# A nanobody against the helical face of TSR2

A tryptophan stands out from a helix in the middle of this site, with other hydrophobic side chains beside it and glutamates around the edges. The target is the pre-rRNA-processing protein TSR2 homolog from Strongyloidea, possibly just one domain of it, and the binder is a nanobody. The structures here are computed, so read every effect on binding as a prediction rather than a measurement.

Target sequence: MASETVYPQEWKQVVDRVIVSWSGYQLGVDFSSGGPETLAKDEWFKEVVAEYIFTARGLKAEDLEDWLNNVLYTEFNLILEDDSVYPTAVFFLEALGYV

Starting nanobody: QVQLVESGGGLVQAGGSLRLSCAASGFTHRILLQAWYRQAPGKEREWVAAITHLRGITKYADSVKGRFTISRDNAKNTVYLQMNSLKPEDTAVYYCYVLSKDTYWGQGTQVTVSA

Predicted starting complex, target first:
């Protein structure tokens, strides 16, 4: 059966590496900011980030920042006050261009 | 326009089973994830299970692993929660959740598990 993946495995690997390197987010995961299920949420967060960025047409850094903040708040009870969300959004979009 | 229609809640004895359904319609953007949350009286809403749209990756809260199964009908944007071996502590209002460009919540369906 052919894969149902809409994006290459290379893109998923990039997304995983960016998120793992995202210190503010990882601190939230370390403190279980999304509750006892935070680690399971971390796993699906990587999946939805990869899908959203790859499949959204015309996504700008500001739009991705807003989306990331919404997911972080609603799922992880996390508001990053280190100003890292926008640069991370920019990095995702720049990285997409090389995949 | 966007509609989430939950069904399948009810009263059941401990050890019993229920199957919840949530039909999603009216979305103009890709659905990325469908999930179930629950809220017992006096407690915060808690995540129960999720399934991702593209790869169908399923994840569960530790308290329900092995007892609950989330699944979806690929053709209908409908998510199901099969709840087996129910316990009184599973008593809650269960909410359907959809993540797309925005987040959406259903109105909830009551599940009551009697001892």
């Amino acid at each position: 059966m052919a894969s149902e993946t809409v994006y290459p495995q290379e893109w998923k690997q990039v997304v995983d590496r960016v998120i793992v390197s995202w210190s503010g987010y990882q601190l939230g995961v370390d403190f279980s900011s999304g509750g006892p299920e935070t680690l399971a949420k971390d796993e699906w967060f990587k999946e939805v980030v990869a899908e959203y960025i790859f499949t959204a047409r015309g996504l700008k850094a500001e739009d991705l920042e807003d989306w990331l903040n919404n997911v972080l708040y609603t799922e992880f009870n996390l508001i990053l006050e280190d100003d890292s969300v926008y640069p991370t959004a920019v990095f995702f979009l720049e990285a997409l261009g090389y995949v | 326009q966007v509609q989430l229609v939950e069904s399948g809640g009810g009263l059941v004895q401990a050890g019993g089973s229920l199957r919840l359904s949530c039909a999603a319609s009216g979305f103009t953007h890709r659905i990325l994830l469908q999930a179930w949350y629950r809220q017992a009286p006096g407690k915060e809403r808690e995540w129960v299970a999720a399934i991702t749209h593209l790869r169908g990756i399923t994840k569960y809260a530790d308290s329900v692993k092995g007892r609950f199964t989330i699944s979806r009908d690929n053709a209908k944007n409908t998510v199901y929660l099969q709840m087996n071996s129910l316990k009184p502590e599973d008593t809650a209002v269960y909410y359907c959740y959809v993540l797309s460009k925005d987040t959406y919540w259903g109105q909830g369906t009551q599940v009551t598990v009697s001892a």

Numbering runs sequentially along each chain and follows no antibody scheme. The central tryptophan is the target's Trp44, which forms a hydrophobic patch with Val48, Tyr52, Trp67 and Val71. The nanobody covers it with Leu32 and Leu33 from CDR1 and Leu99 from CDR3. CDR2 faces the target's Glu47, Glu51 and N-terminal loop, while the nanobody's Tyr37 and Tyr97 hydrogen-bond to the target's Glu75.

Each mutant is made from the best design so far, the incumbent, and compared with it.

## The rim of the hydrophobic patch

Tyrosine in place of the nanobody's Ile31 is predicted to weaken binding. Either side chain only grazes the target's Glu51, so the ring adds bulk without finding a partner. Elsewhere, the nanobody's Arg30 stops resting against Glu51, while its Trp47 and Thr52 gain contact with the target's Trp44 and Glu47, respectively. The larger residue may disturb how CDR1 sits, though these mixed changes do not settle the cause. Ile31 stays.

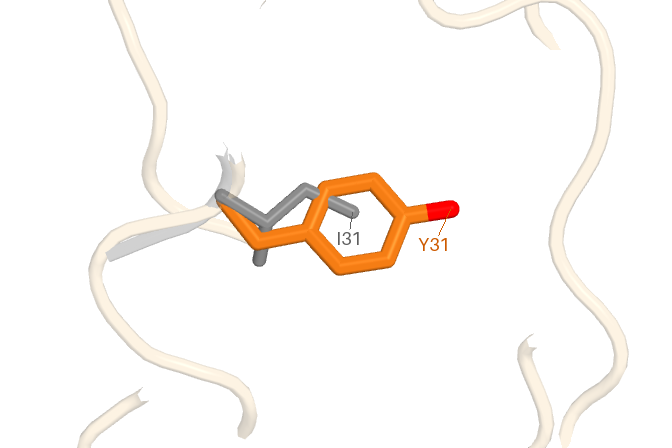
Tyrosine in place of Ile31, with the old side chain gray and the new one orange; target residues, blue in these close-ups, are too distant to be drawn here. In every panel, a dashed line is a polar contact in that particular model; some don't hold up in repeat predictions, and the text doesn't count them.

With leucine in place of Arg55 in CDR2, the mutant is expected to be a much weaker binder. The arginine lies along the target's Glu47 and forms a salt bridge with it, despite the nearby positive charge of the target's Lys12. The leucine mutant cannot be placed reliably on the target. A plausible reading is that this largely polar corner needs a long side chain with a polar tip, which leucine cannot supply. The arginine is retained.

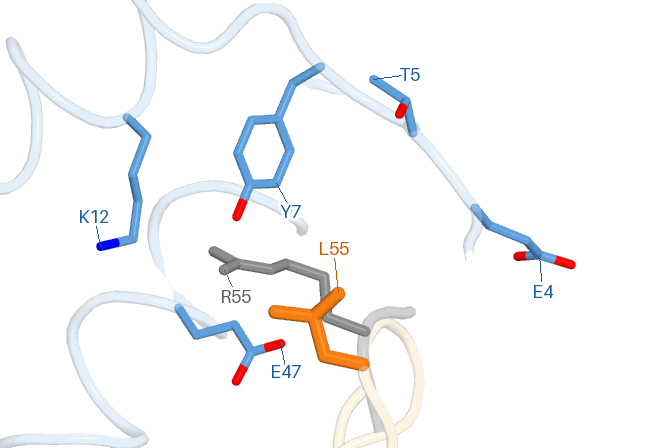
Leucine in place of Arg55, shown with the target's Glu4, Thr5, Tyr7, Lys12 and Glu47.

Glutamine in place of Lys101 in CDR3 is predicted to be tolerated, with no real gain or loss. Both residues just brush the target's Tyr52 and Trp67, and the neighbouring Asp102 of the nanobody picks up a hydrogen bond to the target's Asn70. The positive charge therefore seems dispensable when another long, polar side chain takes over. The incumbent is unchanged.

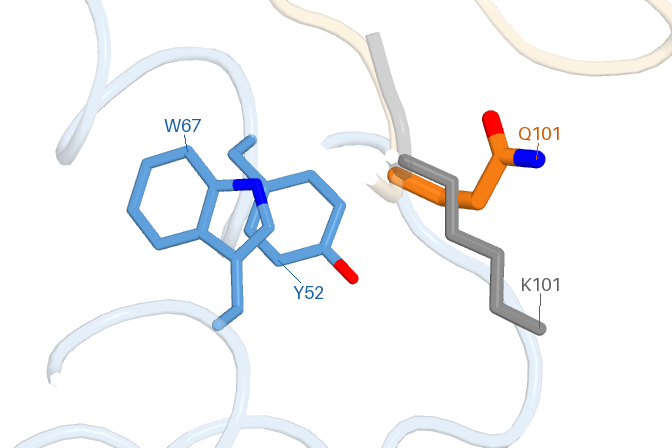
Glutamine in place of Lys101, beside the target's Tyr52 and Trp67.

## The glutamates and the N-terminal loop

The modelled interface improves with threonine in place of Ile57 in CDR2. Isoleucine merely leans on the target's Glu47, whereas threonine hydrogen-bonds to it. The nanobody's Thr52 also comes to lie against Glu47 and bonds to it, while Arg55 gives up its salt bridge there.

Threonine keeps the branched shape of isoleucine but offers a hydroxyl, probably a better neighbour for a partly covered carboxylate. Since the design improves without the salt bridge, that bridge alone is unlikely to explain the value of Arg55. This mutant becomes the incumbent.

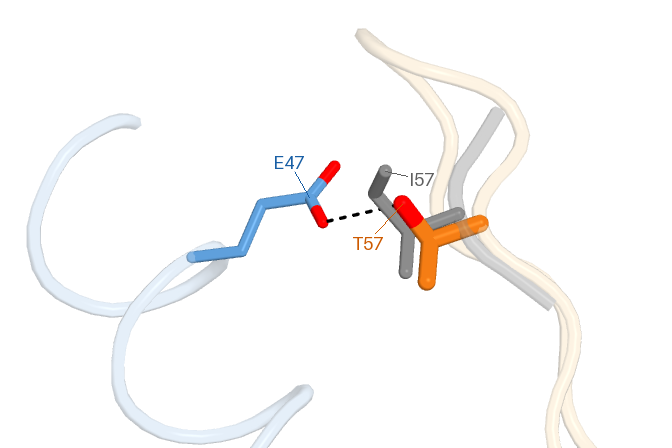
Threonine in place of Ile57, next to the target's Glu47.

Arginine in place of Tyr97, at the base of CDR3, is expected to hurt. The tyrosine rests against the target's Glu75 and donates a hydrogen bond to it. Arginine keeps the contact and makes a salt bridge, which looks attractive on paper. However, charged groups are costly to strip of water, and a flexible chain may fill this space less well than a rigid ring. Tyr97 is kept.

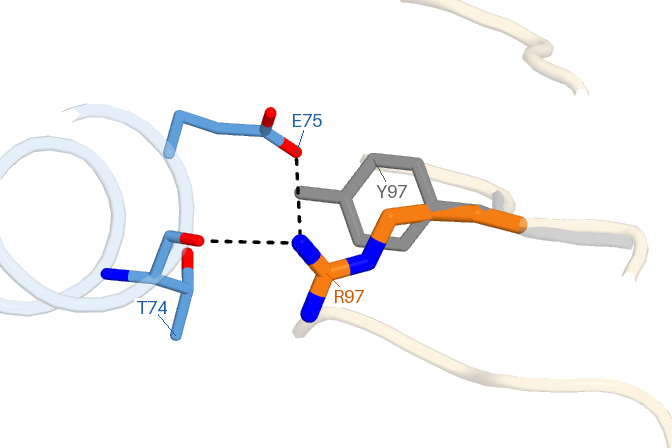
Arginine in place of Tyr97, with the target's Thr74 and Glu75.

Serine in place of Leu54 in CDR2 is predicted to be advantageous. Leucine sits against the target's Val6, Tyr7 and Glu51. Serine gives up the first two but hydrogen-bonds to the backbone of the target's Glu4, and it stays against Glu51, bonding to it through its own backbone. The nanobody's Thr57 also settles against the target's Glu47.

A loop exposes backbone groups that need partners, so a polar residue may suit this spot better than a greasy one. Ser54 joins Thr57 in the incumbent.

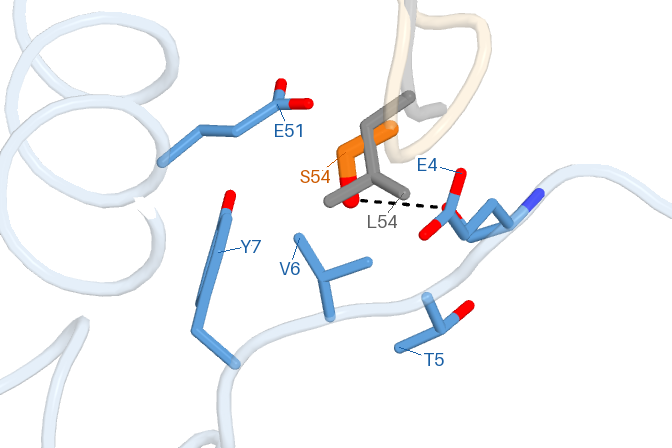
Serine in place of Leu54, with the target's Glu4, Thr5, Val6, Tyr7 and Glu51.

Putting arginine in place of the nanobody's Thr52 is predicted to be severely damaging. In the incumbent, this threonine is tucked against the target's Glu47 and hydrogen-bonded to it. The arginine mutant has no dependable bound arrangement, so its contacts cannot be read. The charge suits a glutamate, but the side chain is probably far too long for the space beside the target's Trp44 and Val48. The mutation is dropped.

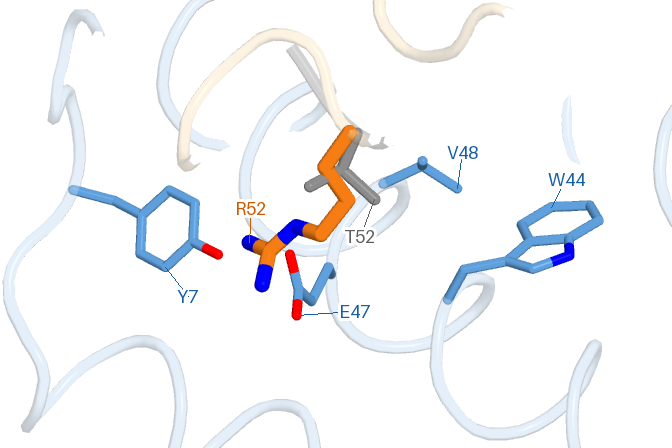
Arginine in place of Thr52, overlaid on the incumbent's pose with the target's Tyr7, Trp44, Glu47 and Val48.

## CDR3 and CDR1 around Trp67

The modelled interface deteriorates sharply with tyrosine in place of Leu99 in CDR3. Leucine nestles against the target's Val48 and Val71, a good match of aliphatic surfaces. With tyrosine, the model no longer settles on a convincing complex. The likely trouble is that a longer, rigid ring with a hydroxyl does not fit a nonpolar space that leucine already fills. Leu99 remains.

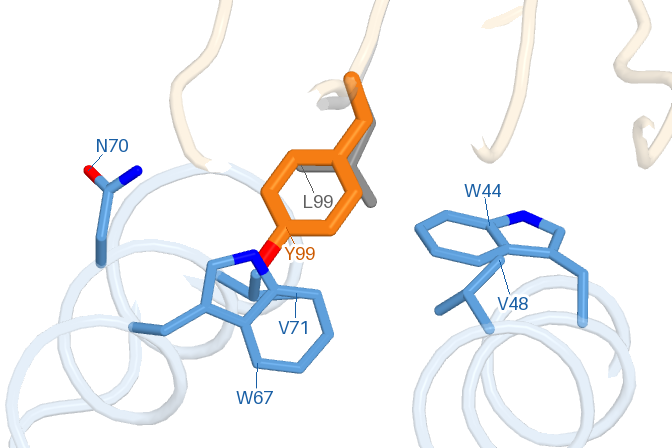
Tyrosine in place of Leu99, superimposed on the incumbent's pose among the target's Trp44, Val48, Trp67, Asn70 and Val71.

Valine in place of the nanobody's Lys101 is predicted to weaken binding greatly. The lysine has only glancing contact with the target's Tyr52 and Trp67, yet the mutant's placement becomes uncertain, so the contacts do not explain the result. Because glutamine is tolerated here, lost charge is an unlikely cause. A short, hydrophobic, beta-branched residue may instead disfavor the turn that CDR3 needs. The lysine stays.

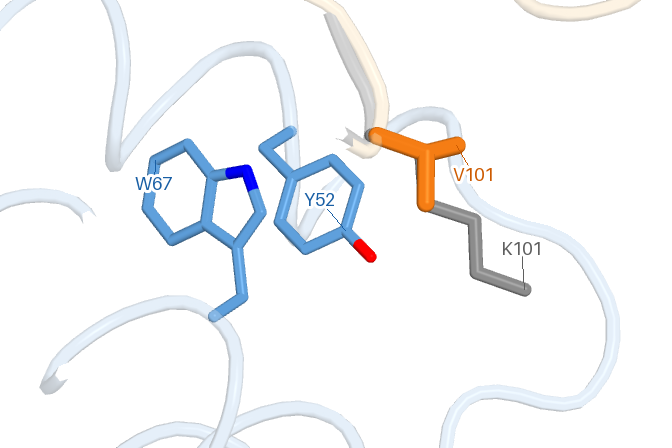
Valine in place of Lys101, laid onto the incumbent's pose near the target's Tyr52 and Trp67.

Valine in place of Ile31 in CDR1 leaves predicted binding about where it was. Like isoleucine, it hardly reaches the target's Glu51. In CDR2, His53 gains a hydrogen bond to that glutamate, and Ser54 meets the target's Tyr7 and bonds to it, while Arg55 loses its own bond to Tyr7. Taken with the tyrosine mutant, this suggests that position 31 accepts a slightly smaller aliphatic residue more readily than a ring. The incumbent keeps isoleucine.

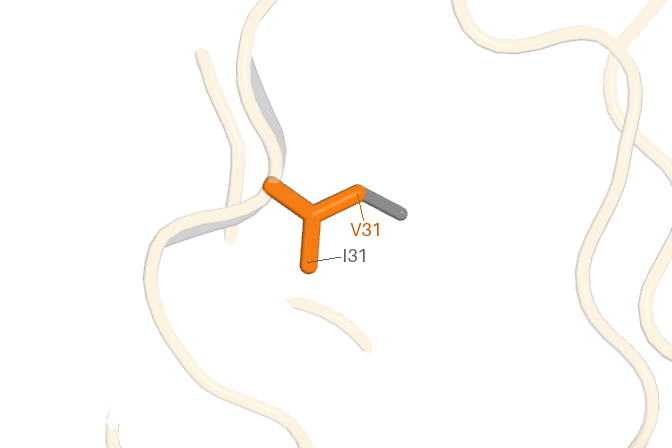
Valine in place of Ile31, with no target residue near enough to appear.

Tryptophan in place of Ser100 in CDR3 is expected to hurt badly. The serine hydrogen-bonds to the target's Trp67 through its backbone, and the mutant yields no trustworthy binding geometry. Tryptophan has the same backbone groups, so the bulky indole presumably changes the shape of the loop or its approach to the target. Even a residue that binds through its main chain may have little freedom in its side chain. Ser100 is retained.

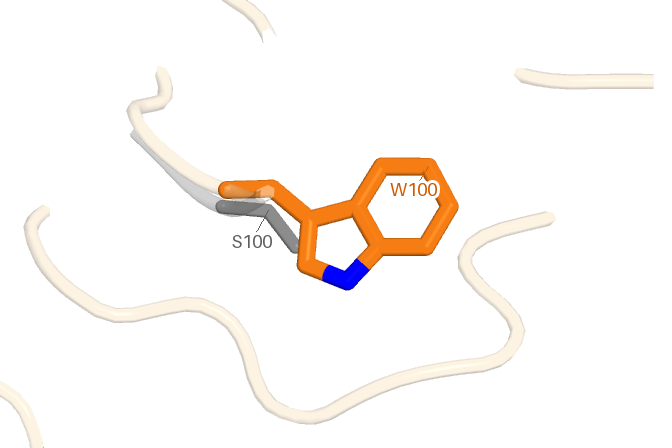
Tryptophan in place of Ser100, with no target residue within drawing range.

## The flanks of CDR2

Histidine in place of the nanobody's Lys59 is predicted to be neutral. Lysine lies against the target's Glu43. Histidine keeps that contact, reaches the target's Trp44 and hydrogen-bonds to its Glu47. The added contacts bring no clear benefit, perhaps because Glu47 already has partners in the nanobody's Thr52 and Thr57. The mutation is not carried forward.

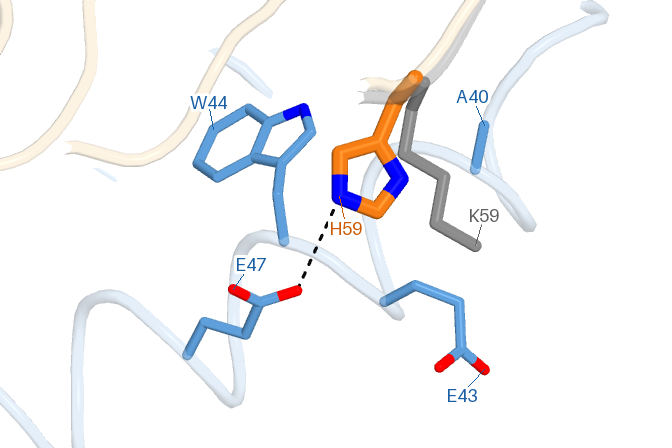
Histidine in place of Lys59, with the target's Ala40, Glu43, Trp44 and Glu47.

With glutamate in place of Ser54 in CDR2, the modelled interface is neither better nor worse. The hydrogen bond to the target's backbone moves from Glu4 to Val6, and the longer chain lies against the target's Thr5, Val6 and Glu51, bringing two negative charges close together. The nanobody's Arg55 leaves the target's Tyr7 for Thr5.

The extra contact may offset the repulsion. Serine and glutamate both bond to the loop backbone, which supports the idea that polarity matters more than size here. Serine stays.

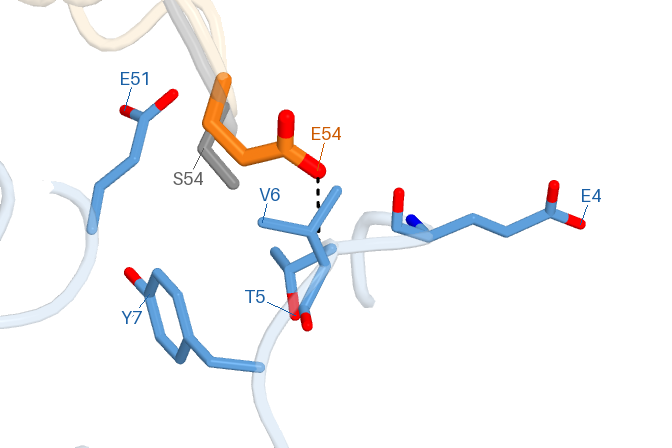
Glutamate in place of Ser54, alongside the target's Glu4, Thr5, Val6, Tyr7 and Glu51.

## From the centre of the patch to its edges

Phenylalanine in place of Leu32 in CDR1 is expected to make a far weaker binder. Leucine fits among the target's Val48, Glu51, Tyr52 and Trp67. Phenylalanine turns up against the target's Lys41 and Trp44 instead, a different part of the surface. The nanobody's Arg55 also loses the target's Tyr7, and Thr57 no longer rests against Glu47. The ring appears too large for the original pocket, so that the whole nanobody is repositioned. Leu32 is kept.

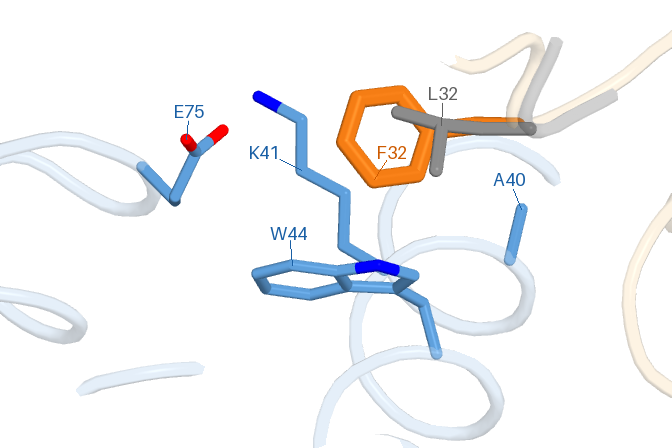
Phenylalanine in place of Leu32, with the earlier nanobody laid onto the mutant's pose and the target's Ala40, Lys41, Trp44 and Glu75 shown.

Lysine in place of His53 in CDR2 is predicted to be damaging. Histidine only skims the target's Glu4 and Glu51, and lysine makes no lasting contact with the target at all. Nearby acidic residues do not guarantee a salt bridge. Such faint contacts say little about the loss, though the histidine may help to shape the loop. The incumbent stands.

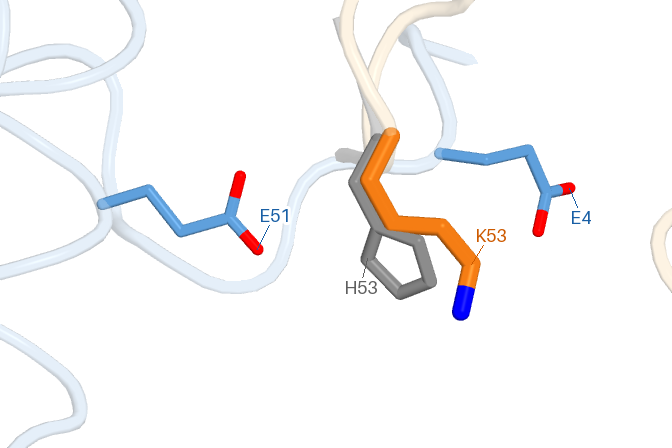
Lysine in place of His53, with the target's Glu4 and Glu51.

Isoleucine in place of Thr103 in CDR3 is predicted to strengthen binding. Threonine makes only marginal contact with the target's Asn70 and Thr74, whereas isoleucine sits properly against Thr74. The nanobody's Leu99 also comes into contact with the target's Trp67. Isoleucine preserves the beta branch while adding nonpolar reach, which plausibly lets it meet the methyl group of Thr74 and steady CDR3. The mutation is carried forward.

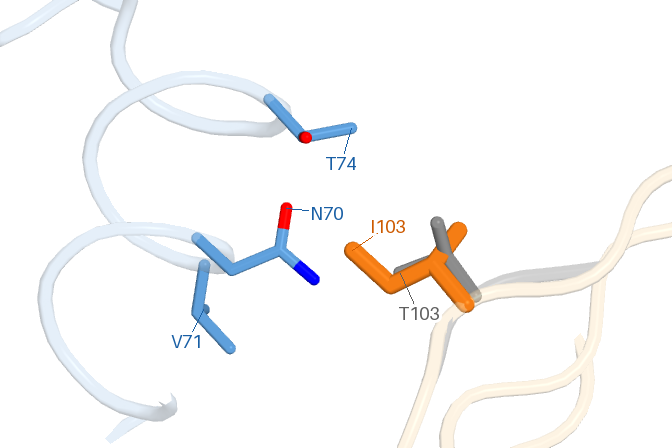
Isoleucine in place of Thr103, with the target's Asn70, Val71 and Thr74.

## The whole interface

The best design overall combines serine in place of Leu54, threonine in place of Ile57 and isoleucine in place of Thr103. It is expected to be a much stronger binder than the starting nanobody, and its interface is modelled with confidence.

Final nanobody: QVQLVESGGGLVQAGGSLRLSCAASGFTHRILLQAWYRQAPGKEREWVAAITHSRGTTKYADSVKGRFTISRDNAKNTVYLQMNSLKPEDTAVYYCYVLSKDIYWGQGTQVTVSA

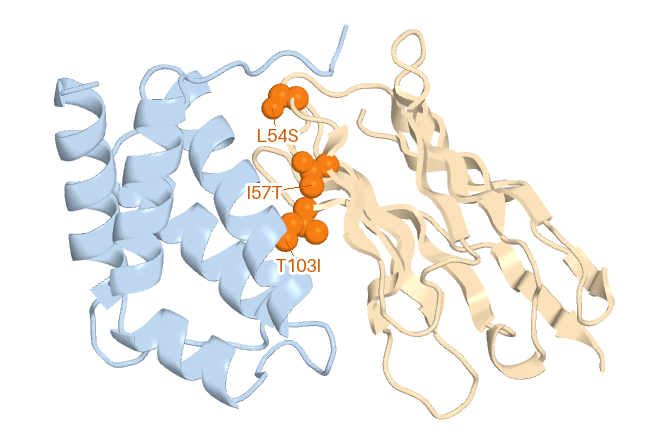
The final complex, with the target pale blue, the nanobody pale orange and the side chains that differ from the start as orange spheres.

At the centre, the predictions favor aliphatic side chains of moderate size. The nanobody's Leu32, Leu33 and Leu99 together cover the target's Trp44, Val48, Tyr52, Trp67 and Val71, and Ile103 extends that cover to Thr74.

At the target's glutamates, they favor mostly neutral hydrogen-bond donors: Thr52 and Thr57 for Glu47, Ser54 for Glu51, and Tyr37 and Tyr97 for Glu75. The nanobody's Arg55 is worth keeping, and in the final model it lies along the target's Glu47 and bonds to Gln9. Its Arg30 forms a salt bridge with the target's Glu51 and its Trp47 rests against Glu37, Ala40 and Lys41, although neither is tested by mutation.

The predictions argue against the aromatic rings tried at nanobody positions 31, 32, 99 and 100, and against leucine at 55 or valine at 101, where long polar residues do better. They also discourage adding positive charge simply because the target is acidic, as at 52, 53 and 97. What this surface appears to want is a snug hydrophobic core bordered by well-placed hydroxyl groups.